# Mutating a nanobody against a Salinicoccus DNA-binding protein

A tyrosine in a loop of the target, a DNA-binding protein from Salinicoccus, is the meeting point for side chains from the nanobody's binding loops, CDR1, CDR2 and CDR3.

Target sequence, possibly one domain of the protein: MPMFVAENEEQLLEVFKKVAKQIQPHQEKDERLYLSVKDFAKDTGISETFLRTHILYDDRFKRFVSQIDRKIYIKRHEGRRALEKIMDDYRR

Starting nanobody: QVQLQESGGGLVQAGGSLRLSCAASGITIKGNILAWYRQTPGKQRERIAIIFAGGFTSYVDSVKGRFTISRDDAKNTMYLQMNSLIPEDTAVYYCNLIEVSGDYADEFWGRGTQVTVSS

Here is the predicted structure of the unmutated complex.
């Protein structure tokens, strides 16, 4: 790729800054492995109430739920897959 | 001071029926998850039936078709109808309530009621 033909260091720096800005994480990466009930609801679009009353203790989902000092942690990706399967059964 | 009180246990002949009740006080069962467990000597407590707030139920294979869990939120009471009883159903039966609030869960247990099925 031909470099921008810059007559001076200032022009080259400006090109680099633009490229770096596009490479910088302007896209927010959410790498959390575990979510709270509240955050899992946001992540999946299923209400907290439905999760608490129907999903958390379903045998297919419960295996991806952990509690530490009574607080609930859900394995994000495994939980989402299990939720999808459970919701498919409700739809048929 | 949440209390769960089981009743309805006892001695019954094989093929017979029993209905267990679990009355809750100090907590409302509406909106909460309820389950029945049983335990035989030398074994770990096993969940045999669960009823969710919306009324959906699930059973272990060994009781499916014979046992029915139900709830009466107005009476603050859960039930287990046990039909076609066999000696292998002999156990202490425990009422269980799970209250999930926000990101937290609390479990509550009854003291248990003995069910003995004689051949």
């Amino acid at each position: 790729m031909p470099m921008f033909v810059a007559e001076n260091e200032e022009q080259l720096l400006e090109v680099f800054k633009k490229v770096a800005k596009q490479i910088q994480p302007h896209q927010e990466k959410d790498e959390r492995l575990y979510l709270s009930v509240k955050d899992f609801a946001k992540d999946t679009g299923i209400s907290e109430t439905f999760l608490r009353t129907h999903i958390l203790y379903d045998d297919r989902f419960k295996r991806f739920v952990s509690q530490i000092d009574r607080k609930i942690y859900i394995k994000r990706h495994e939980g989402r897959r299990a939720l999808e399967k459970i919701m498919d059964d409700y739809r048929r | 001071q949440v209390q769960l009180q089981e009743s309805g246990g006892g001695l019954v002949q094989a093929g017979g029926s029993l209905r267990l009740s679990c009355a809750a006080s100090g907590i409302t069962i509406k909106g909460n998850i309820l389950a029945w467990y049983r335990q035989t000597p030398g074994k770990q407590r096993e969940r045999i039936a669960i009823i969710f707030a919306g009324g959906f139920t699930s059973y272990v294979d060994s009781v499916k078709g014979r046992f029915t869990i139900s709830r009466d939120d107005a009476k603050n009471t859960m039930y287990l109808q046990m039909n076609s009883l066999i000696p292998e159903d002999t156990a202490v039966y425990y009422c269980n309530l799970i209250e999930v609030s926000g990101d937290y869960a609390d479990e509550f247990w009854g003291r248990g009621t003995q069910v003995t099925v004689s051949s």

Nothing here is measured in an experiment: structures and binding effects alike are computed predictions. Numbering runs sequentially along each chain and follows no antibody scheme.

At the start, binder Ile33, Phe52 and Ile98 gather around that tyrosine, Tyr57, while CDR3 pairs its backbone with target Arg70 and Ile72. Each design is compared with the best so far, called the working design.

## A105R

Binder Ala105 in CDR3 rests against target Ile72, and its backbone hydrogen-bonds to Gln67 and Arg70. With arginine here, the design comes out behind in the prediction. It cannot be placed reliably on the target, perhaps because a long, positive side chain crowds the paired backbones near Arg70.

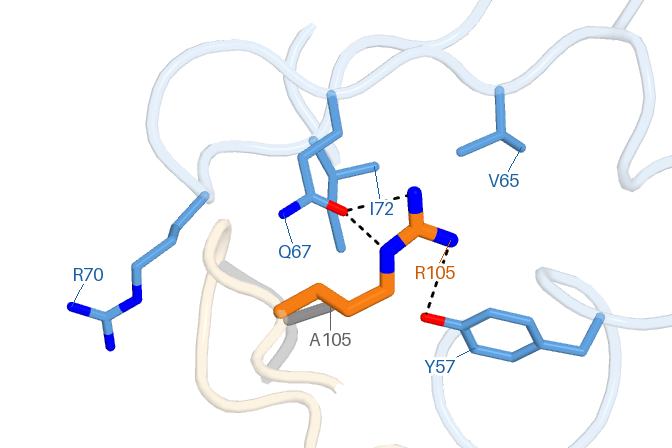
A105R near target Gln67, Arg70 and Ile72, with the old side chain gray, the new one orange and target residues blue. The close-ups each come from a single predicted structure, whose polar contacts are dashed; the description keeps to bonds found in a majority of the models.

## Y104T

Threonine replaces binder Tyr104, which lies against target Arg70 and Lys71. By the model, binding becomes less likely. No dependable structure emerges, but threonine probably cannot cover those long side chains as an aromatic ring does.

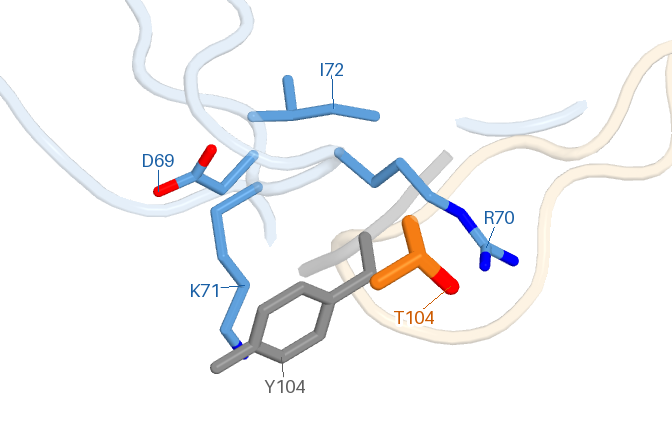
Y104T beside target Arg70 and Lys71.

## D103H

Binder Asp103 touches target Ser36 and Lys71 and hydrogen-bonds to the backbones of Val37, Lys38 and Ile72. Histidine in its place falls behind in the prediction, with its contacts uncertain. A ring may fit poorly where a short polar group meets the start of a helix.

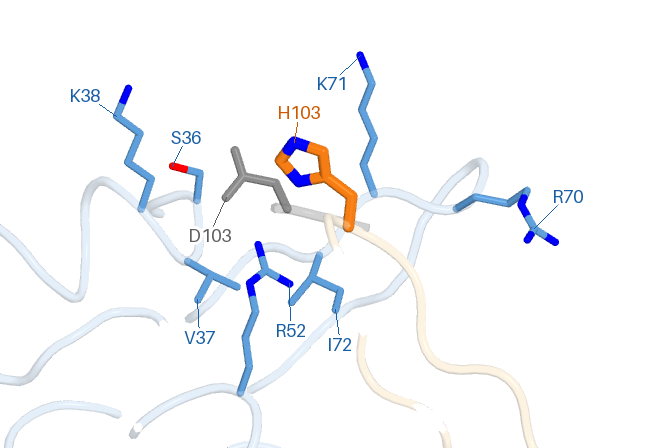
D103H among target Ser36, Val37, Lys38 and Ile72.

## A53V

In CDR2, binder Ala53 touches target Thr53. Mutating it to valine makes the nanobody more likely to bind, by the model, and A53V enters the working design. Valine meets the same threonine, which binder Phe52 now leaves. The branched side chain may fill this spot more snugly.

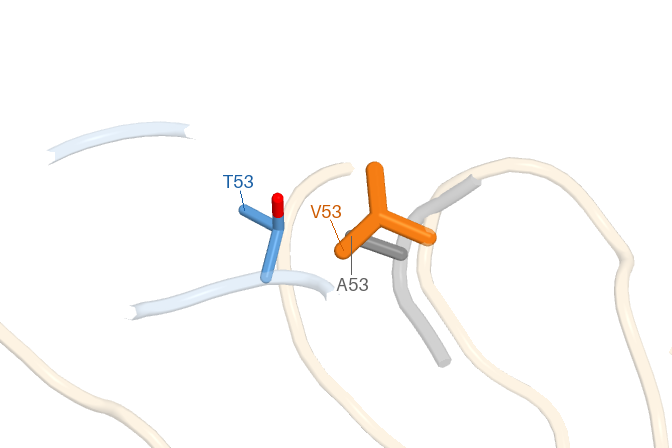
A53V beside target Thr53.

## G54A

Binder Gly54, which only grazes target His54, becomes alanine. The prediction is about level, so glycine stays. Alanine settles against His54 while binder Val100 loses contact with target Tyr57, and the gain and loss may cancel.

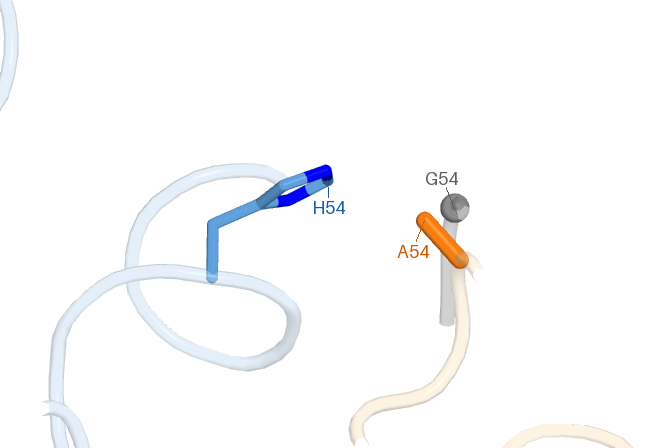
G54A beside target His54.

## D103Q

Glutamine takes the place of binder Asp103, against the backbone of target Val37 and Lys38. This design comes out far behind in the prediction and has no trustworthy bound arrangement. The longer side chain plausibly carries its polar end past the backbone groups that aspartate meets.

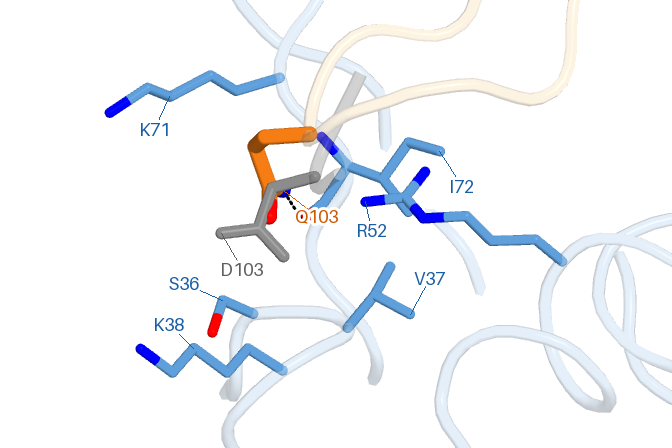
D103Q near target Ser36, Val37 and Lys38.

## Y104D

Binder Tyr104 gives up its ring, lying along target Arg70 and Lys71, for aspartate. The model finds binding much less likely and cannot settle on a complex. A complementary charge apparently does not replace the ring's broad surface.

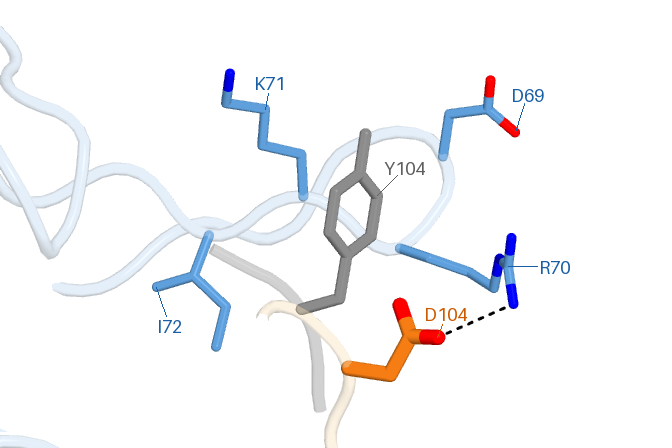
Y104D beside target Asp69, Arg70 and Lys71.

## I33A

In the working design, CDR1 residue Ile33 contacts target Thr53 and Tyr57. Trimming it to alanine puts the design behind in the prediction. The new contacts are unresolved, though lost hydrophobic packing is a likely cause.

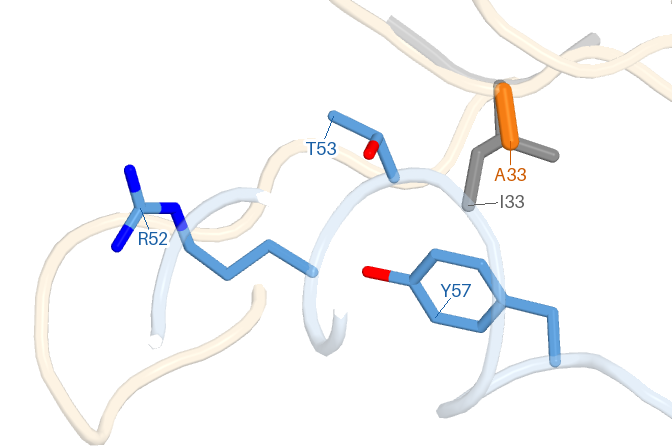
I33A near target Thr53 and Tyr57.

## G102R

Binder Gly102 in CDR3 skims target Val37 and Arg52. An arginine here is less likely to bind, by the model. It too makes only glancing contact, while binder Asp103 ends up near the similarly charged target Glu48 and binder Val100 leaves target Tyr57. The loop seems to be disturbed with nothing gained in return.

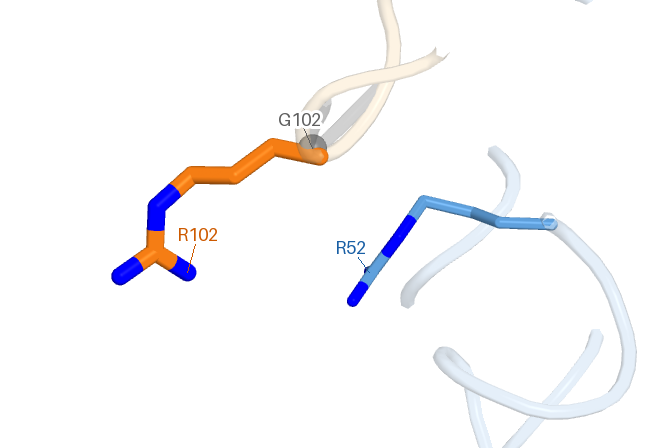
G102R beside target Arg52.

## I33F

Phenylalanine replaces binder Ile33 against target Thr53 and Tyr57. The prediction puts it far behind, without a credible placement. Together with the alanine result, this suggests a space suited to a medium-sized aliphatic side chain.

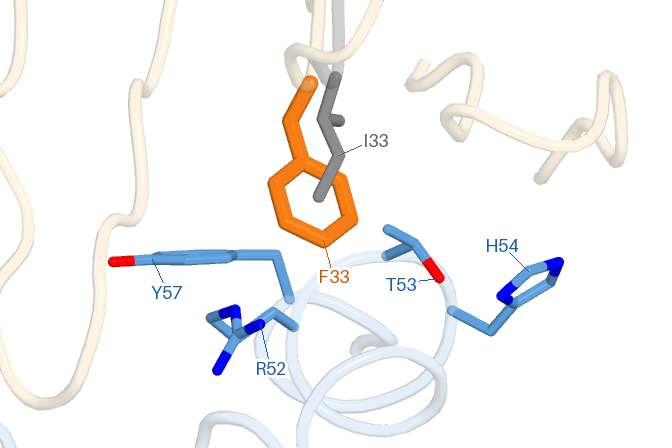
I33F near target Thr53, His54 and Tyr57.

## F52L

Binder Phe52 spans target His54, Tyr57 and Asp58. Leucine comes out ahead in the prediction, so F52L joins A53V in the working design. Leucine keeps the His54 and Tyr57 contacts, and binder Ser58 gains a hydrogen bond to target Asp59, although binder Arg47 loses its bond to the Tyr57 backbone. Less bulk may let CDR2 seat itself better.

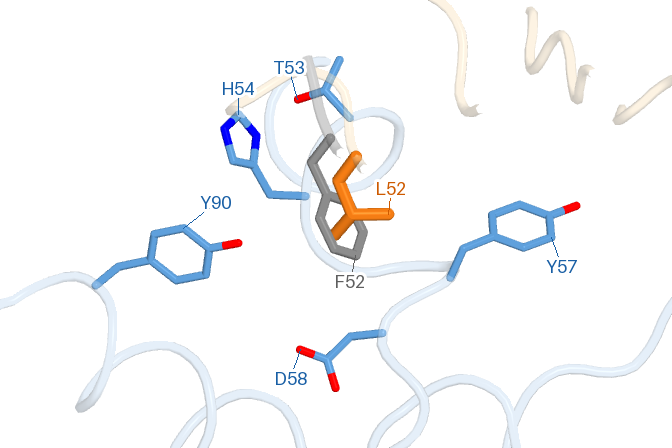
F52L among target His54, Tyr57 and Asp58.

## Y104D with Leu52 in place

Aspartate again replaces binder Tyr104, which still leans on target Arg70 and Lys71. Once more the design is much less likely to bind, by the model, and its placement is uncertain. The change in CDR2 does not seem to lessen the need for the ring.

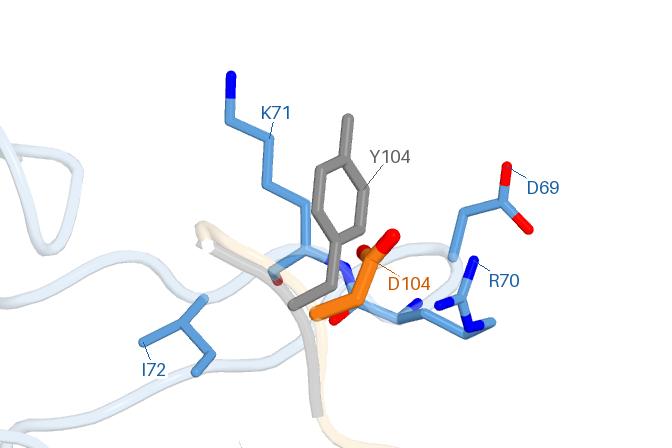
Y104D laid onto the earlier design's pose, beside target Arg70 and Lys71.

## D103E

Glutamate keeps the charge of binder Asp103 but lengthens its reach toward target Val37 and Lys38. The design lands far behind in the prediction. The hydrogen bonds survive, but packing shifts from target Ser36 and Lys71 to Val37, and the carboxylate approaches target Glu48. Extra length probably spoils the fit, as with glutamine, and here may add repulsion.

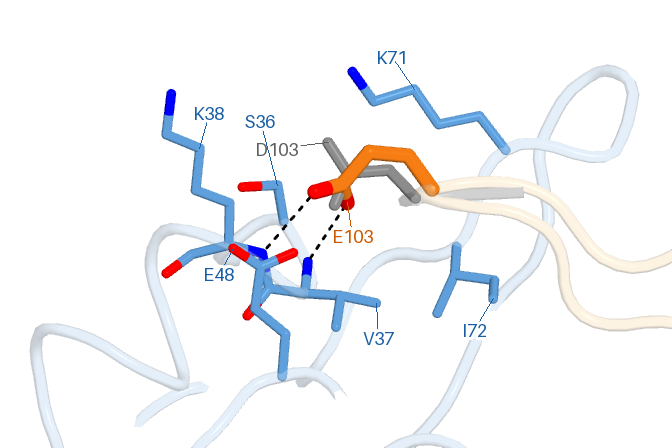
D103E near target Val37, Lys38 and Glu48.

## L52V

Binder Leu52, touching target His54 and Tyr57, is shortened to valine. By the model, this makes binding less likely. Valine contacts target Thr53 and His54 but misses Tyr57, though binder Arg47 regains its bond to that residue's backbone. Leucine may offer enough reach without phenylalanine's bulk.

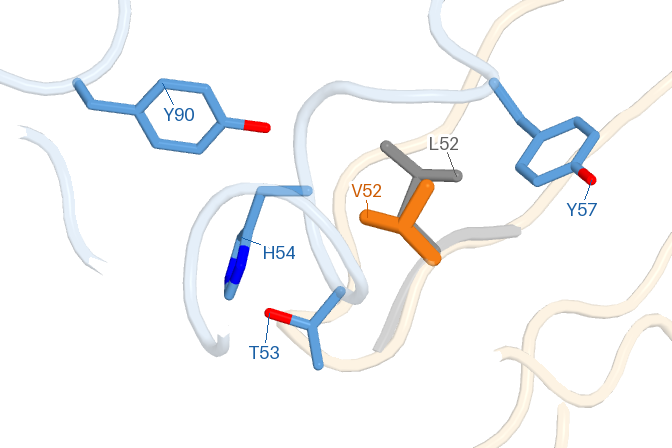
L52V among target Thr53, His54 and Tyr57.

## F56R

Binder Phe56 in CDR2 now only brushes target Asp58 and Tyr90. Arginine moves the design ahead in the prediction and is carried forward. It forms a salt bridge with target Asp89 and a hydrogen bond to Tyr90, which probably outweigh the nearby positive charge of target Arg60. A backbone hydrogen bond with target Thr53 also passes from binder Val53 to Gly54.

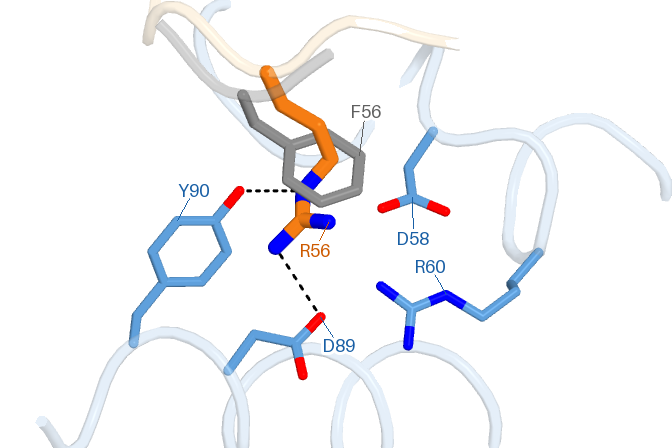
F56R among target Asp58, Arg60, Asp89 and Tyr90.

## G54A with Leu52 and Arg56 in place

Binder Gly54, now paired with the backbone of target Thr53, again becomes alanine. This time the design is more likely to bind, by the model, and becomes the working design. Alanine keeps the backbone bond and adds packing against target Thr53 and His54. The intervening mutations may have positioned the loop to use a methyl group, so a neutral mutation can deserve retesting when its neighbours change.

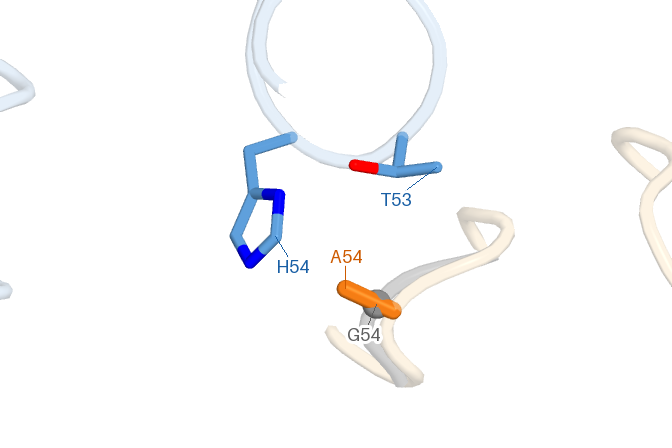
G54A beside target Thr53 and His54.

## D103N

Asparagine removes the charge of binder Asp103, still bonded to the backbones of target Val37, Lys38 and Ile72. The prediction hardly moves, and aspartate stays. Those bonds persist, packing shifts from target Lys71 to Lys38, and binder Arg56 recovers a bond to target Tyr90 that the working design lacks. Across the variants at 103, size and shape appear to matter more than charge.

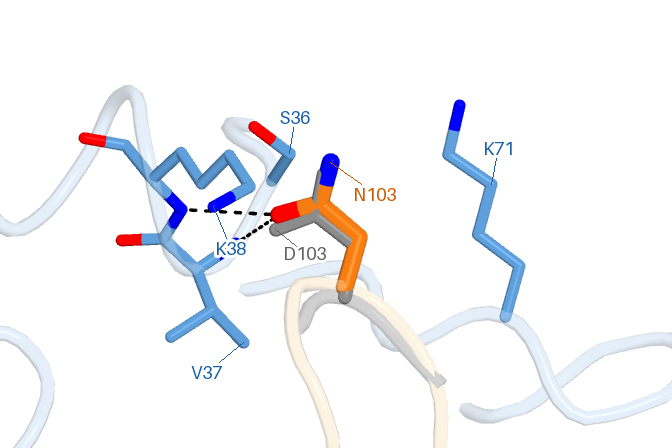
D103N near target Ser36, Val37 and Lys38.

## I50T

Binder Ile50 in CDR2 sits against target Tyr57. With threonine, the design is about as likely to bind, by the model, and isoleucine is retained. Threonine scarcely reaches the tyrosine, suggesting that this particular contact contributes little.

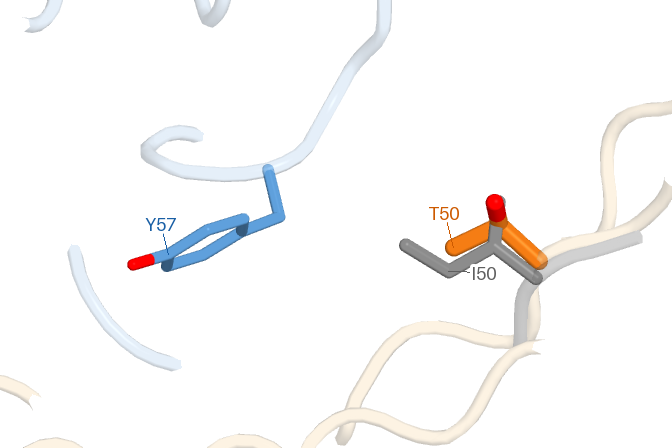
I50T beside target Tyr57.

## The final design: F52L+A53V+G54A+F56R

The best design overall carries four mutations, all in CDR2. It comes out far ahead of the start in the prediction, with a confidently modelled interface.

Final sequence: QVQLQESGGGLVQAGGSLRLSCAASGITIKGNILAWYRQTPGKQRERIAIILVAGRTSYVDSVKGRFTISRDDAKNTMYLQMNSLIPEDTAVYYCNLIEVSGDYADEFWGRGTQVTVSS

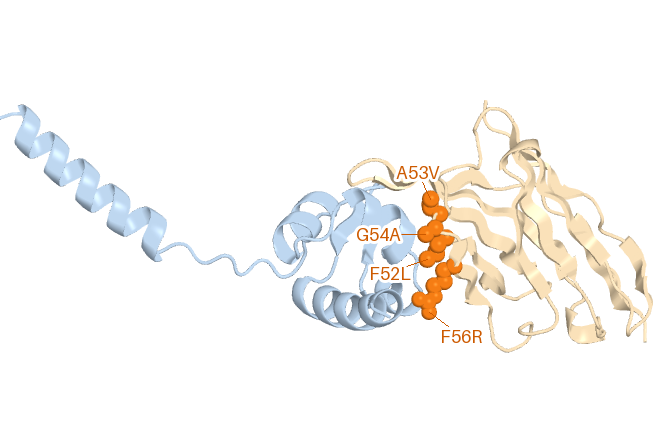
The final complex, with the target pale blue, the binder pale orange and the side chains of F52L+A53V+G54A+F56R as orange spheres.

## What this target wants from a binder

Around target Thr53, His54 and Tyr57, the predictions favor closely sized aliphatic side chains: binder Ile33, Leu52, Val53 and, with the other CDR2 mutations present, Ala54. At binder position 56 they favor arginine, which forms salt bridges with target Asp58 and Asp89 in the final model.

In CDR3, they favor keeping Gly102, a short hydrogen-bond acceptor at 103 (aspartate or asparagine), the Tyr104 ring against target Arg70 and Lys71, and a small Ala105 where the backbones pair.

The predictions disfavor longer or bulkier residues at binder position 103, small polar ones at 104, and arginine at 102 or 105. At 33 and 52, they rank both an aromatic ring and a shorter side chain below the medium-sized choice.